Engineer: The target is an EfeO-type cupredoxin-like domain-containing protein from Mucilaginibacter: MYKYIILFMIASVLLGCKKHNQQTGCPSQACTLNFASLYVNFVDKDGQMAFGKDVKVVNLRTKQTVIAKGNPGPPSTTVGPHLYTIATDNNKNEFSTEGDDVELTVTNIQTGATQTALFKISGGCNCHIAKVSGPATIVLN

The starting antibody Fv, numbered sequentially along each chain, is: VH: QVQLVQSGAEVKKPGASVKVSCKAFGYIFEDFFIHWVRQAPGQGLEWVGWIMPDTGLTRYAQKFQGRVTMTRDTSISTAYMELSRLRSDDTAVYYCARVNPVLYNALDSWGQGTMVTVSS VL: DIQMTQSPSSVSASVGDRVTIACQASQYISTALNWYQQRPGKAPQLLIYAATNLHSGVPSRFSGSGSGTDFTLTINSLQPEDFATYYCQQNPKLPRTFGGGTKLEIK

Predicted starting complex, target first:
């Protein structure tokens, strides 16, 4: 009695599935529609907002400078000068699926001291860019 | 869903110590500062200090320096605040709260609070 | 330390009224001012950050204004659920300081 009902229900569920990734070389997966952004926060020794200058981000695998690419639609959020956007989902294909080593260099605007931080950032066939490792906050020297 | 869950109410005598816990859910614990804020009965809010969970770095309000210790255990996503040499004017609800840099370092998520009562 | 002075300390108002709460910093803080709502028996909740930006899920009847040292929280068309104490808080300096609070009582 339910054998043909089960068959129709299976077909209906398959037709209602999320859109699959059609790109060659990537496995199919269900993804959220979020727009991911990776930030780093600059603070002073008291944990107060601090400002960097001359920020440079380099993907150490590709040797290319990373420049964050905003949402293709209208901007949804403006972040303040204390928060640096490293990369977004619009940079996703610039990073490997497993994660790339990324070096950020920043100069403290008040002291002139320069420092580096290391990140591992994944992208590629993943649904979103992600910080595999690296600091969320840099205490500027 | 971001949530901070604190340990239960404590009753202490003057001179004792108290350790309040704050367990984080729904986000990467190491990525966000935890601030501690207290509120005496019928009074306003007073900042106690902060901890940076990924490094353990701390800063305390001057009035608590030498009496407060903030720690964390990243393996269980839990921050702690210990206050020693308690006195009656330490009676308060103690809150943990998360700092969100995207929101200009506002405290965007708060624990439910832990009542600490210090009485003879 | 930056002293934060809130006024009034309490206000009683009717549903539908417009209420304005003032906050003054003892030093220049640009727009680095947050507003929190605390309902009776509950933890504070972020209402407005950086003087003017509504936190996610905050009704549009709330607004913030000001910069420098003088700041205002405005509630248009007051609702029964707005019965709470409101605190301003400065960000730029340690210790992080709060205003004394404004208790809003709804008739």
């Amino acid at each position: 009695m339910y054998k043909y009902i089960i068959l129709f229900m299976i077909a209906s569920v398959l037709l209602g599935c999320k859109k699959h990734n059609q790109q060659t070389g990537c496995p199919s997966q269900a993804c959220t529609l979020n727009f991911a952004s990776l930030y780093v926060n600059f603070v002073d020794k008291d944990g107060q907002m601090a400002f960097g200058k001359d920020v440079k981000v380099v993907n150490l695998r590709t040797k290319q400078t990373v420049i964050a690419k905003g949402n293709p639609g209208p901007p949804s959020t403006t972040v303040g000068p204390h928060l640096y956007t490293i990369a977004t989902d619009n940079n996703k294909n610039e990073f490997s699926t497993e994660g790339d080593d990324v070096e950020l260099t920043v100069t403290n605007i008040q002291t002139g001291a320069t420092q580096t931080a290391l990140f591992k950032i994944s992208g590629g066939c993943n649904c979103h860019i992600a910080k595999v490792s690296g600091p969320a906050t840099i205490v500027l020297n | 869903q971001v949530q901070l869950v604190q340990s239960g109410a404590e009753v202490k005598k003057p001179g004792a110590s108290v350790k309040v816990s704050c367990k984080a859910f729904g986000y990467i614990f190491e990525d966000f500062f935890i601030h501690w804020v207290r509120q005496a009965p019928g009074q306003g809010l007073e900042w106690v200090g902060w901890i940076m969970p990924d490094t353990g770095l701390t800063r305390y309000a001057q009035k608590f320096q030498g009496r407060v210790t903030m720690t964390r255990d990243t393996s269980i996503s839990t921050a702690y605040m210990e206050l020693s040499r308690l006195r009656s004017d330490d009676t308060a609800v103690y809150y943990c709260a998360r700092v969100n840099p995207v929101l200009y370092n506002a405290l965007d998520s708060w624990g439910q609070g832990t009542m600490v009562t210090v009485s003879s | 330390d930056i002293q934060m002075t809130q006024s009034p300390s309490s206000v009683s108002a009717s549903v539908g009224d417009r209420v304005t709460i003032a906050c003054q910093a003892s030093q220049y803080i640009s727009t680095a001012l947050n507003w929190y709502q605390q309902r009776p028996g509950k933890a504070p909740q972020l209402l407005i950050y950086a003087a003017t930006n509504l936190h996610s899920g905050v009704p549009s009847r709330f607004s913030g204004s000001g910069s420098g040292t003088d700041f205002t929280l405005t509630i248009n068309s007051l609702q029964p659920e707005d019965f709470a104490t409101y605190y301003c808080q400065q960000n730029p300096k340690l210790p992080r300081t709060f205003g004394g609070g404004t208790k809003l009582e709804i008739k």

Analyst: All structures and binding changes here are computed predictions, not measurements.

Engineer: The first step is heavy Trp50→Asn + light Asn91→Leu. Trp50 lies against target Asp46 and Gly47 and hydrogen-bonds to the Asp46 backbone, while Asn91's backbone bonds to target Gln48. Does the pair gain affinity?

Analyst: No, predicted affinity falls sharply, and no reliable binding pose emerges. Losing the broad indole ring is a plausible cause, but the two swaps can't be separated.

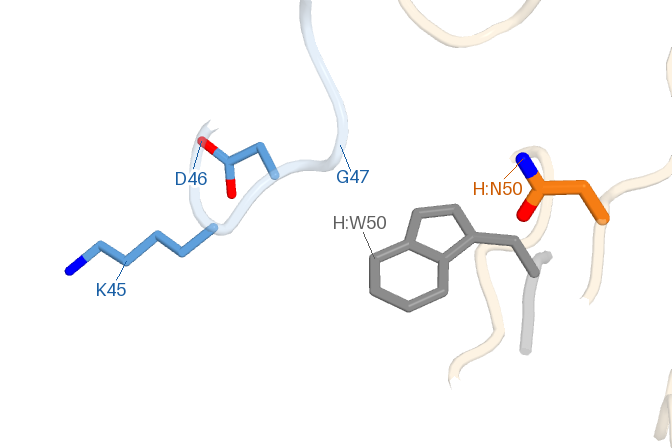
Heavy Trp50→Asn, with the old side chain gray, the new one orange, and target Lys45, Asp46 and Gly47 blue. The close-ups each come from a single predicted structure, whose polar contacts are dashed; the text goes by what most predictions agree on, which may be fewer bonds.

Engineer: Heavy Asp54 has no consistent target contact. Does Asp54→Glu make the binder less effective?

Analyst: No, it is predicted to be more effective, and this becomes the parent sequence. Glu54 rests against target Pro135 and hydrogen-bonds to the Ala136 backbone, although heavy Met52 loses touch with target Val139. The extra methylene probably brings the carboxylate within reach of that loop.

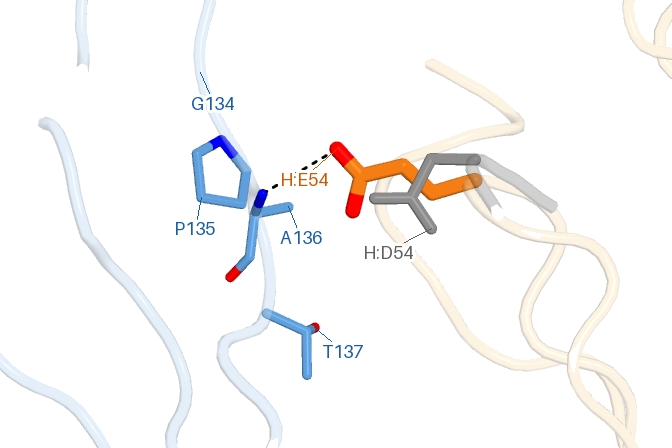
Heavy Asp54→Glu beside target Gly134, Pro135, Ala136 and Thr137.

Engineer: Heavy Tyr104 sits against target Met49 and His82. Does Tyr104→Asn undermine what the parent sequence does well?

Analyst: Yes, it badly undermines modelled binding, leaving no dependable pose. A small polar amide probably can't cover the surface that the ring does.

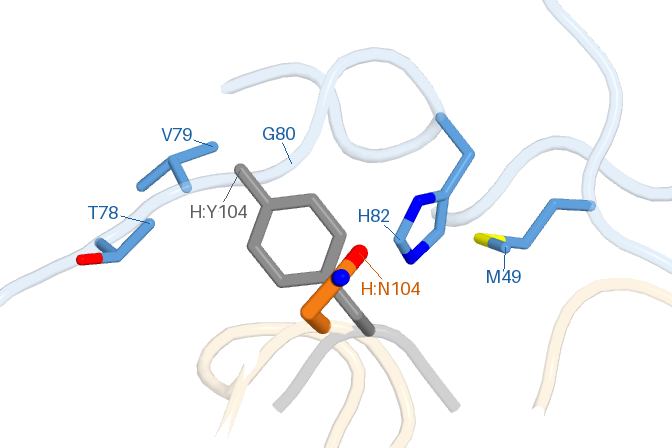
Heavy Tyr104→Asn near target Met49, Val79, Gly80 and His82.

Engineer: Next is heavy Phe33→His + heavy Pro101→Gln + light Leu94→Ser. On the target, Phe33 touches Gly47 and Thr137, Pro101 meets Asn41 and bonds through its backbone to His82, and Leu94 touches Asp46 and Gln48. Would dropping this variant mean missing a better binder?

Analyst: No, drop it; predicted binding declines steeply, with no trustworthy pose. Three nonpolar contacts turn polar together, which may explain it, though no single swap can be blamed.

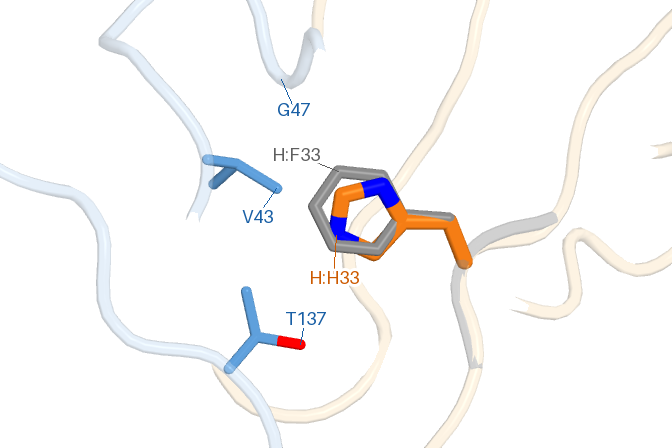
Heavy Phe33→His, overlaid on the parent's pose, with target Val43, Gly47 and Thr137.

Engineer: Is heavy Pro101→Asp alone, at that contact with target Asn41 and His82, an affinity-raising swap?

Analyst: No, it greatly reduces computed affinity, and the binder's placement becomes uncertain. Proline may hold heavy CDR3 in shape, whereas aspartate loosens the backbone and adds a charge that is costly to bury.

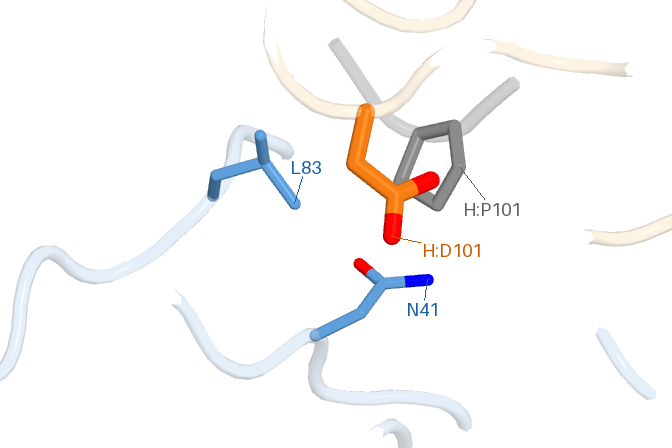
Heavy Pro101→Asp with target Asn41 and Leu83.

Engineer: Back at the ring against target Met49 and His82, does heavy Tyr104→His make binding less effective?

Analyst: Yes, less effective in the prediction, though the loss is milder than with asparagine. His104 keeps both contacts, touches target Val79 and hydrogen-bonds to its backbone. Those contacts don't explain the decline; perhaps the smaller, more polar ring fills the site less well.

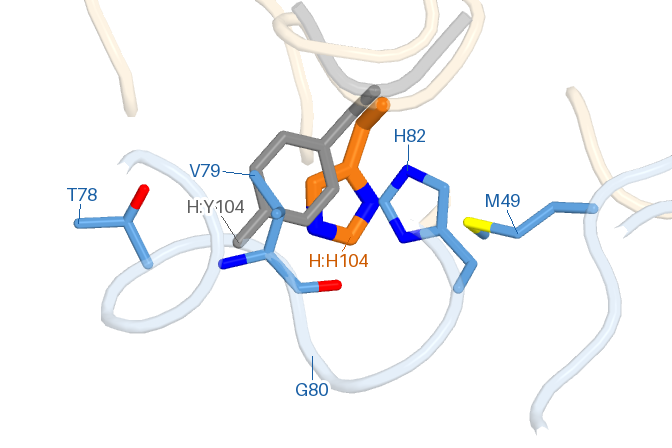
Heavy Tyr104→His among target Met49, Thr78, Val79 and His82.

Engineer: Heavy Phe33 leans on target Gly47 and Thr137. Does Phe33→Met undermine the parent sequence?

Analyst: No, its predicted binding keeps pace, but the parent sequence retains Phe33. Met33 touches Gly47 without Thr137, while heavy Met52 regains target Val139. A flexible hydrophobic side chain seems an adequate substitute here.

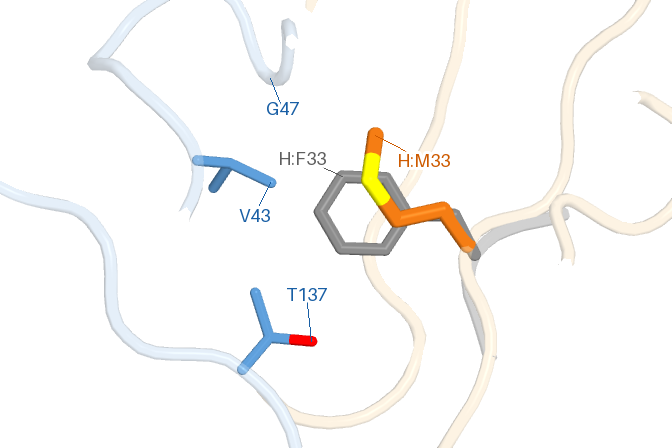
Heavy Phe33→Met beside target Val43, Gly47 and Thr137.

Engineer: I'm tempted to skip heavy Pro101→Glu, again at the contact with target Asn41 and His82. Would I miss a better binder?

Analyst: No, expected binding is far weaker, and no pose is convincing. The longer acid fares as poorly as aspartate, consistent with a need for proline's rigidity or an uncharged surface.

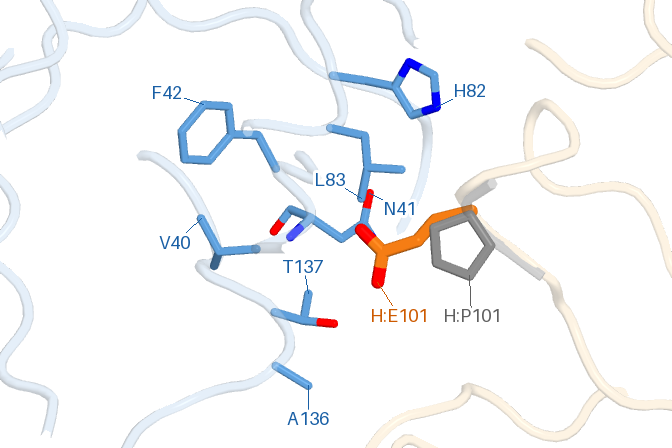
Heavy Pro101→Glu, overlaid on the parent's pose, near target Asn41, His82 and Leu83.

Engineer: Does heavy Tyr104→Thr gain affinity where tyrosine meets target Met49 and His82?

Analyst: No, modelled affinity drops a long way, with no reliable pose. Threonine and asparagine both do worse than histidine, suggesting that an aromatic face matters here.

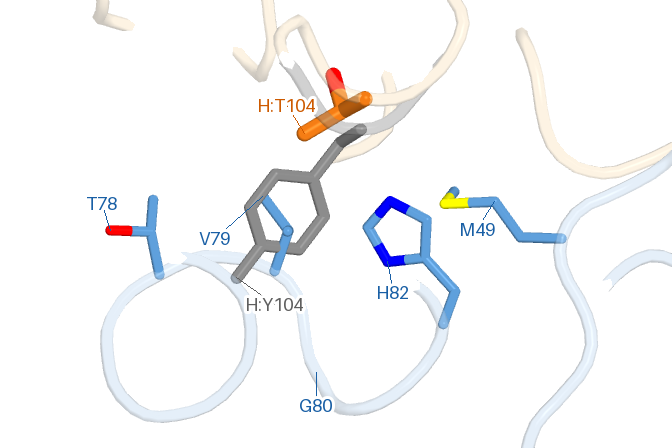
Heavy Tyr104→Thr near target Met49, Val79, Gly80 and His82.

Engineer: Now take heavy Glu54→Gly + heavy Val102→Tyr. Glu54 engages target Pro135 and the Ala136 backbone, and Val102 nestles against target Tyr39 and Leu83. Is this binder less effective?

Analyst: Yes, it is predicted to be much less effective, and its position on the target is unresolved. Glycine can't supply glutamate's side-chain hydrogen bond, and tyrosine may fit poorly, but either could account for the loss.

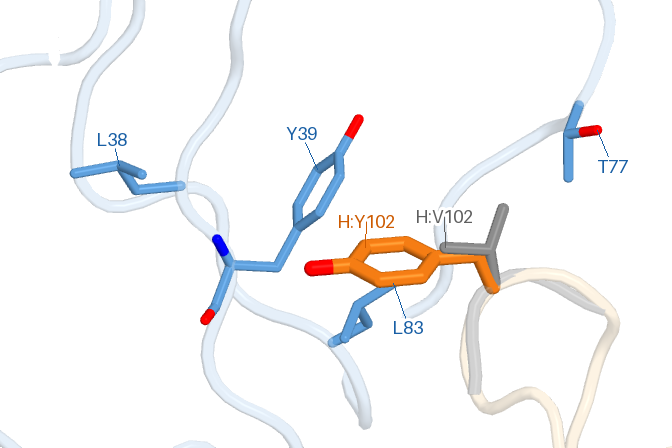
Heavy Val102→Tyr, overlaid on the parent's pose, with target Tyr39, Thr77 and Leu83.

Engineer: The next step is heavy Leu103→Tyr + light Ala32→Phe + light Arg96→Gln. Leu103 and Ala32 make no lasting target contact, and Arg96 only grazes target Gln48. Does this undermine the parent sequence?

Analyst: No, it builds on it: predicted binding improves, and all three swaps carry forward. Phe32 settles against target Met49, and heavy Pro101 picks up target Leu83. Tyr103 still has no consistent contact, and Gln96 just brushes Gln48. Aromatic rings pair well with methionine, so Phe32 may contribute, but its effect isn't isolated.

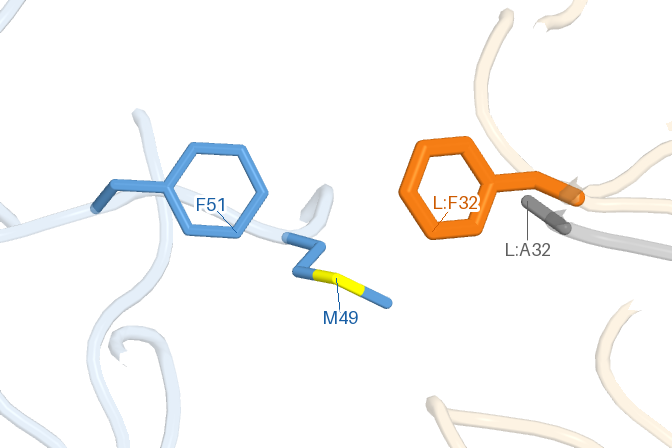
Light Ala32→Phe with target Met49 and Phe51.

Engineer: Consider heavy Glu54→Tyr + light Leu94→Ser. Glu54 touches target Pro135 and Ala136, bonding to the latter's backbone, while Leu94 covers target Asp46 and Gln48. If I leave this out, do I miss a better binder?

Analyst: No, leave it out; computed binding declines severely, without a credible pose. Losing the carboxylate, the leucine's packing or both could be responsible.

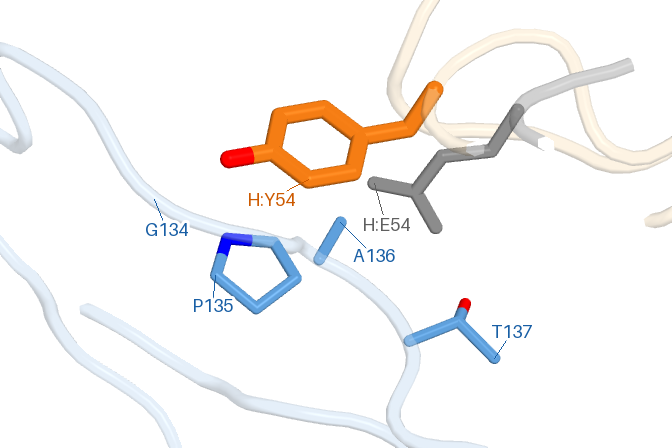
Heavy Glu54→Tyr beside target Gly134, Pro135, Ala136 and Thr137.

Engineer: Heavy Leu57 has no stable contact, and heavy Val102 now only skims target Leu83. Does Leu57→Arg + Val102→Phe gain affinity?

Analyst: Yes, predicted affinity improves, and both join the parent sequence. Arg57 hydrogen-bonds to the backbone of target Lys45, and Phe102 lies against target Tyr39 and Leu83. Arginine's reach and phenylalanine's larger hydrophobic surface could each help, though their shares are unknown.

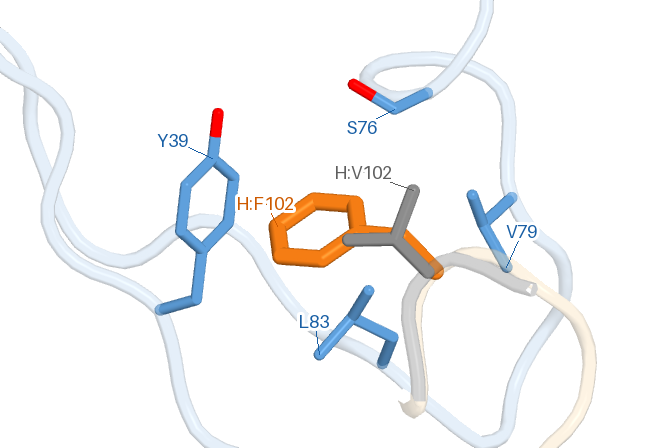
Heavy Val102→Phe among target Tyr39, Ser76, Val79 and Leu83.

Engineer: What about heavy Trp50→Thr + light Pro92→Gln + light Gln96→Tyr? Trp50 still covers target Asp46 and Gly47 and bonds to the Asp46 backbone; the other two hardly reach target Gln48. Does this undermine the parent sequence?

Analyst: Yes, modelled binding suffers greatly, and no pose can be trusted. Both steps that replace Trp50 fare badly, which hints that the indole matters, but both also alter the light chain.

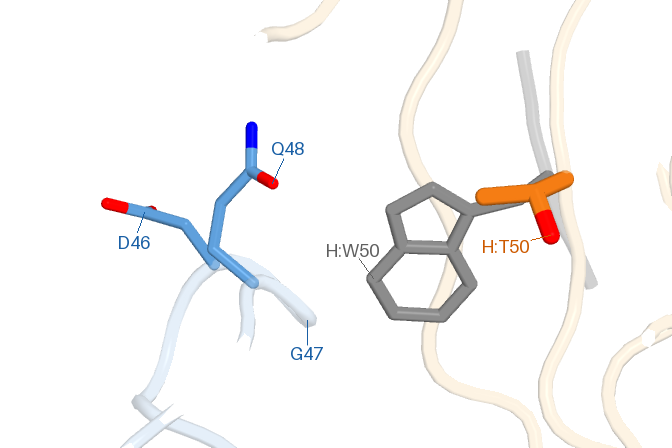
Heavy Trp50→Thr with target Asp46, Gly47 and Gln48.

Engineer: Heavy Asp31 touches target Ala136, and heavy Arg57 bonds to the backbone of target Lys45. Would dropping Asp31→Tyr + Arg57→Lys cost me a better binder?

Analyst: No, drop it; predicted binding is far worse. Tyr31 touches target Ala136 and Lys131 and hydrogen-bonds to the latter, but Lys57 scarcely reaches Lys45. The cost may come from losing arginine's hydrogen bond or from removing a negative charge near Lys131, which forms a salt bridge with Asp31 in the starting design.

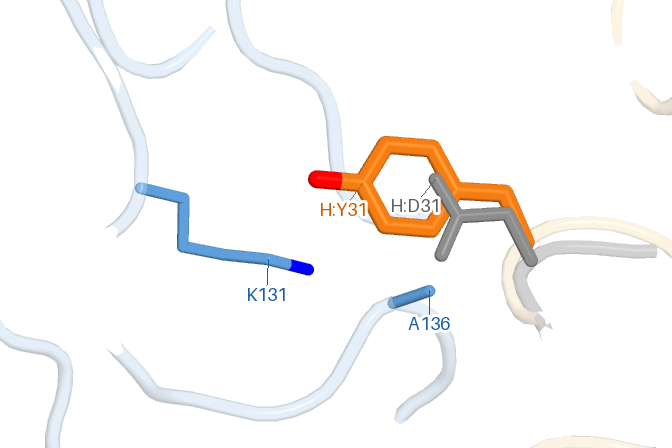
Heavy Asp31→Tyr beside target Lys131 and Ala136.

Engineer: Which design is best overall?

Analyst: The one with heavy Asp54→Glu + Leu57→Arg + Val102→Phe + Leu103→Tyr and light Ala32→Phe + Arg96→Gln. It is predicted to bind far better than the start, with a confidently modelled interface: VH: QVQLVQSGAEVKKPGASVKVSCKAFGYIFEDFFIHWVRQAPGQGLEWVGWIMPETGRTRYAQKFQGRVTMTRDTSISTAYMELSRLRSDDTAVYYCARVNPFYYNALDSWGQGTMVTVSS VL: DIQMTQSPSSVSASVGDRVTIACQASQYISTFLNWYQQRPGKAPQLLIYAATNLHSGVPSRFSGSGSGTDFTLTINSLQPEDFATYYCQQNPKLPQTFGGGTKLEIK

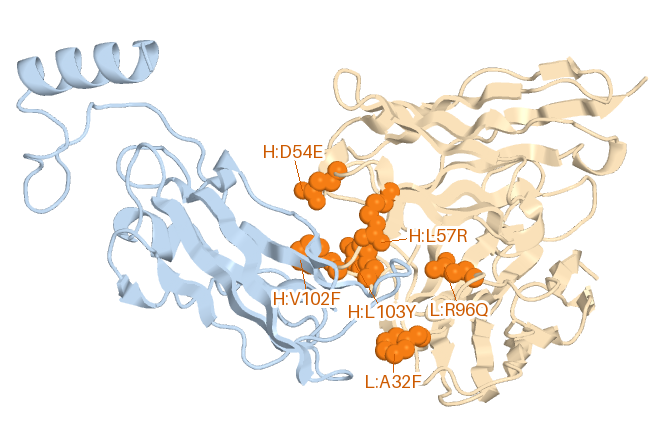
The final complex, with the target pale blue, the binder pale orange and side chains that differ from the start as orange spheres.

Engineer: So what does this target want from a binder?

Analyst: The predictions favor aromatic and nonpolar packing: heavy Phe102 against target Tyr39 and Leu83, heavy Tyr104 against Met49 and His82, light Phe32 against Met49 and Phe51, and heavy Pro101 against Asn41 and Leu83. Heavy position 33, by target Gly47, accepts phenylalanine or methionine.

They also favor side chains long enough to hydrogen-bond to the backbone of the target's loops: heavy Glu54 to Ala136, heavy Arg57 to Lys45 and heavy Trp50 to Asp46. Light Leu94 covers target Asp46 and Gln48, and heavy Arg59, never varied, forms a salt bridge with Asp46.

Single swaps give the clearest evidence, and they argue against acids at heavy 101, smaller polar residues at heavy 104 and the shorter aspartate at heavy 54. Combined swaps suggest, less firmly, avoiding small polar replacements for heavy Trp50 and light Leu94.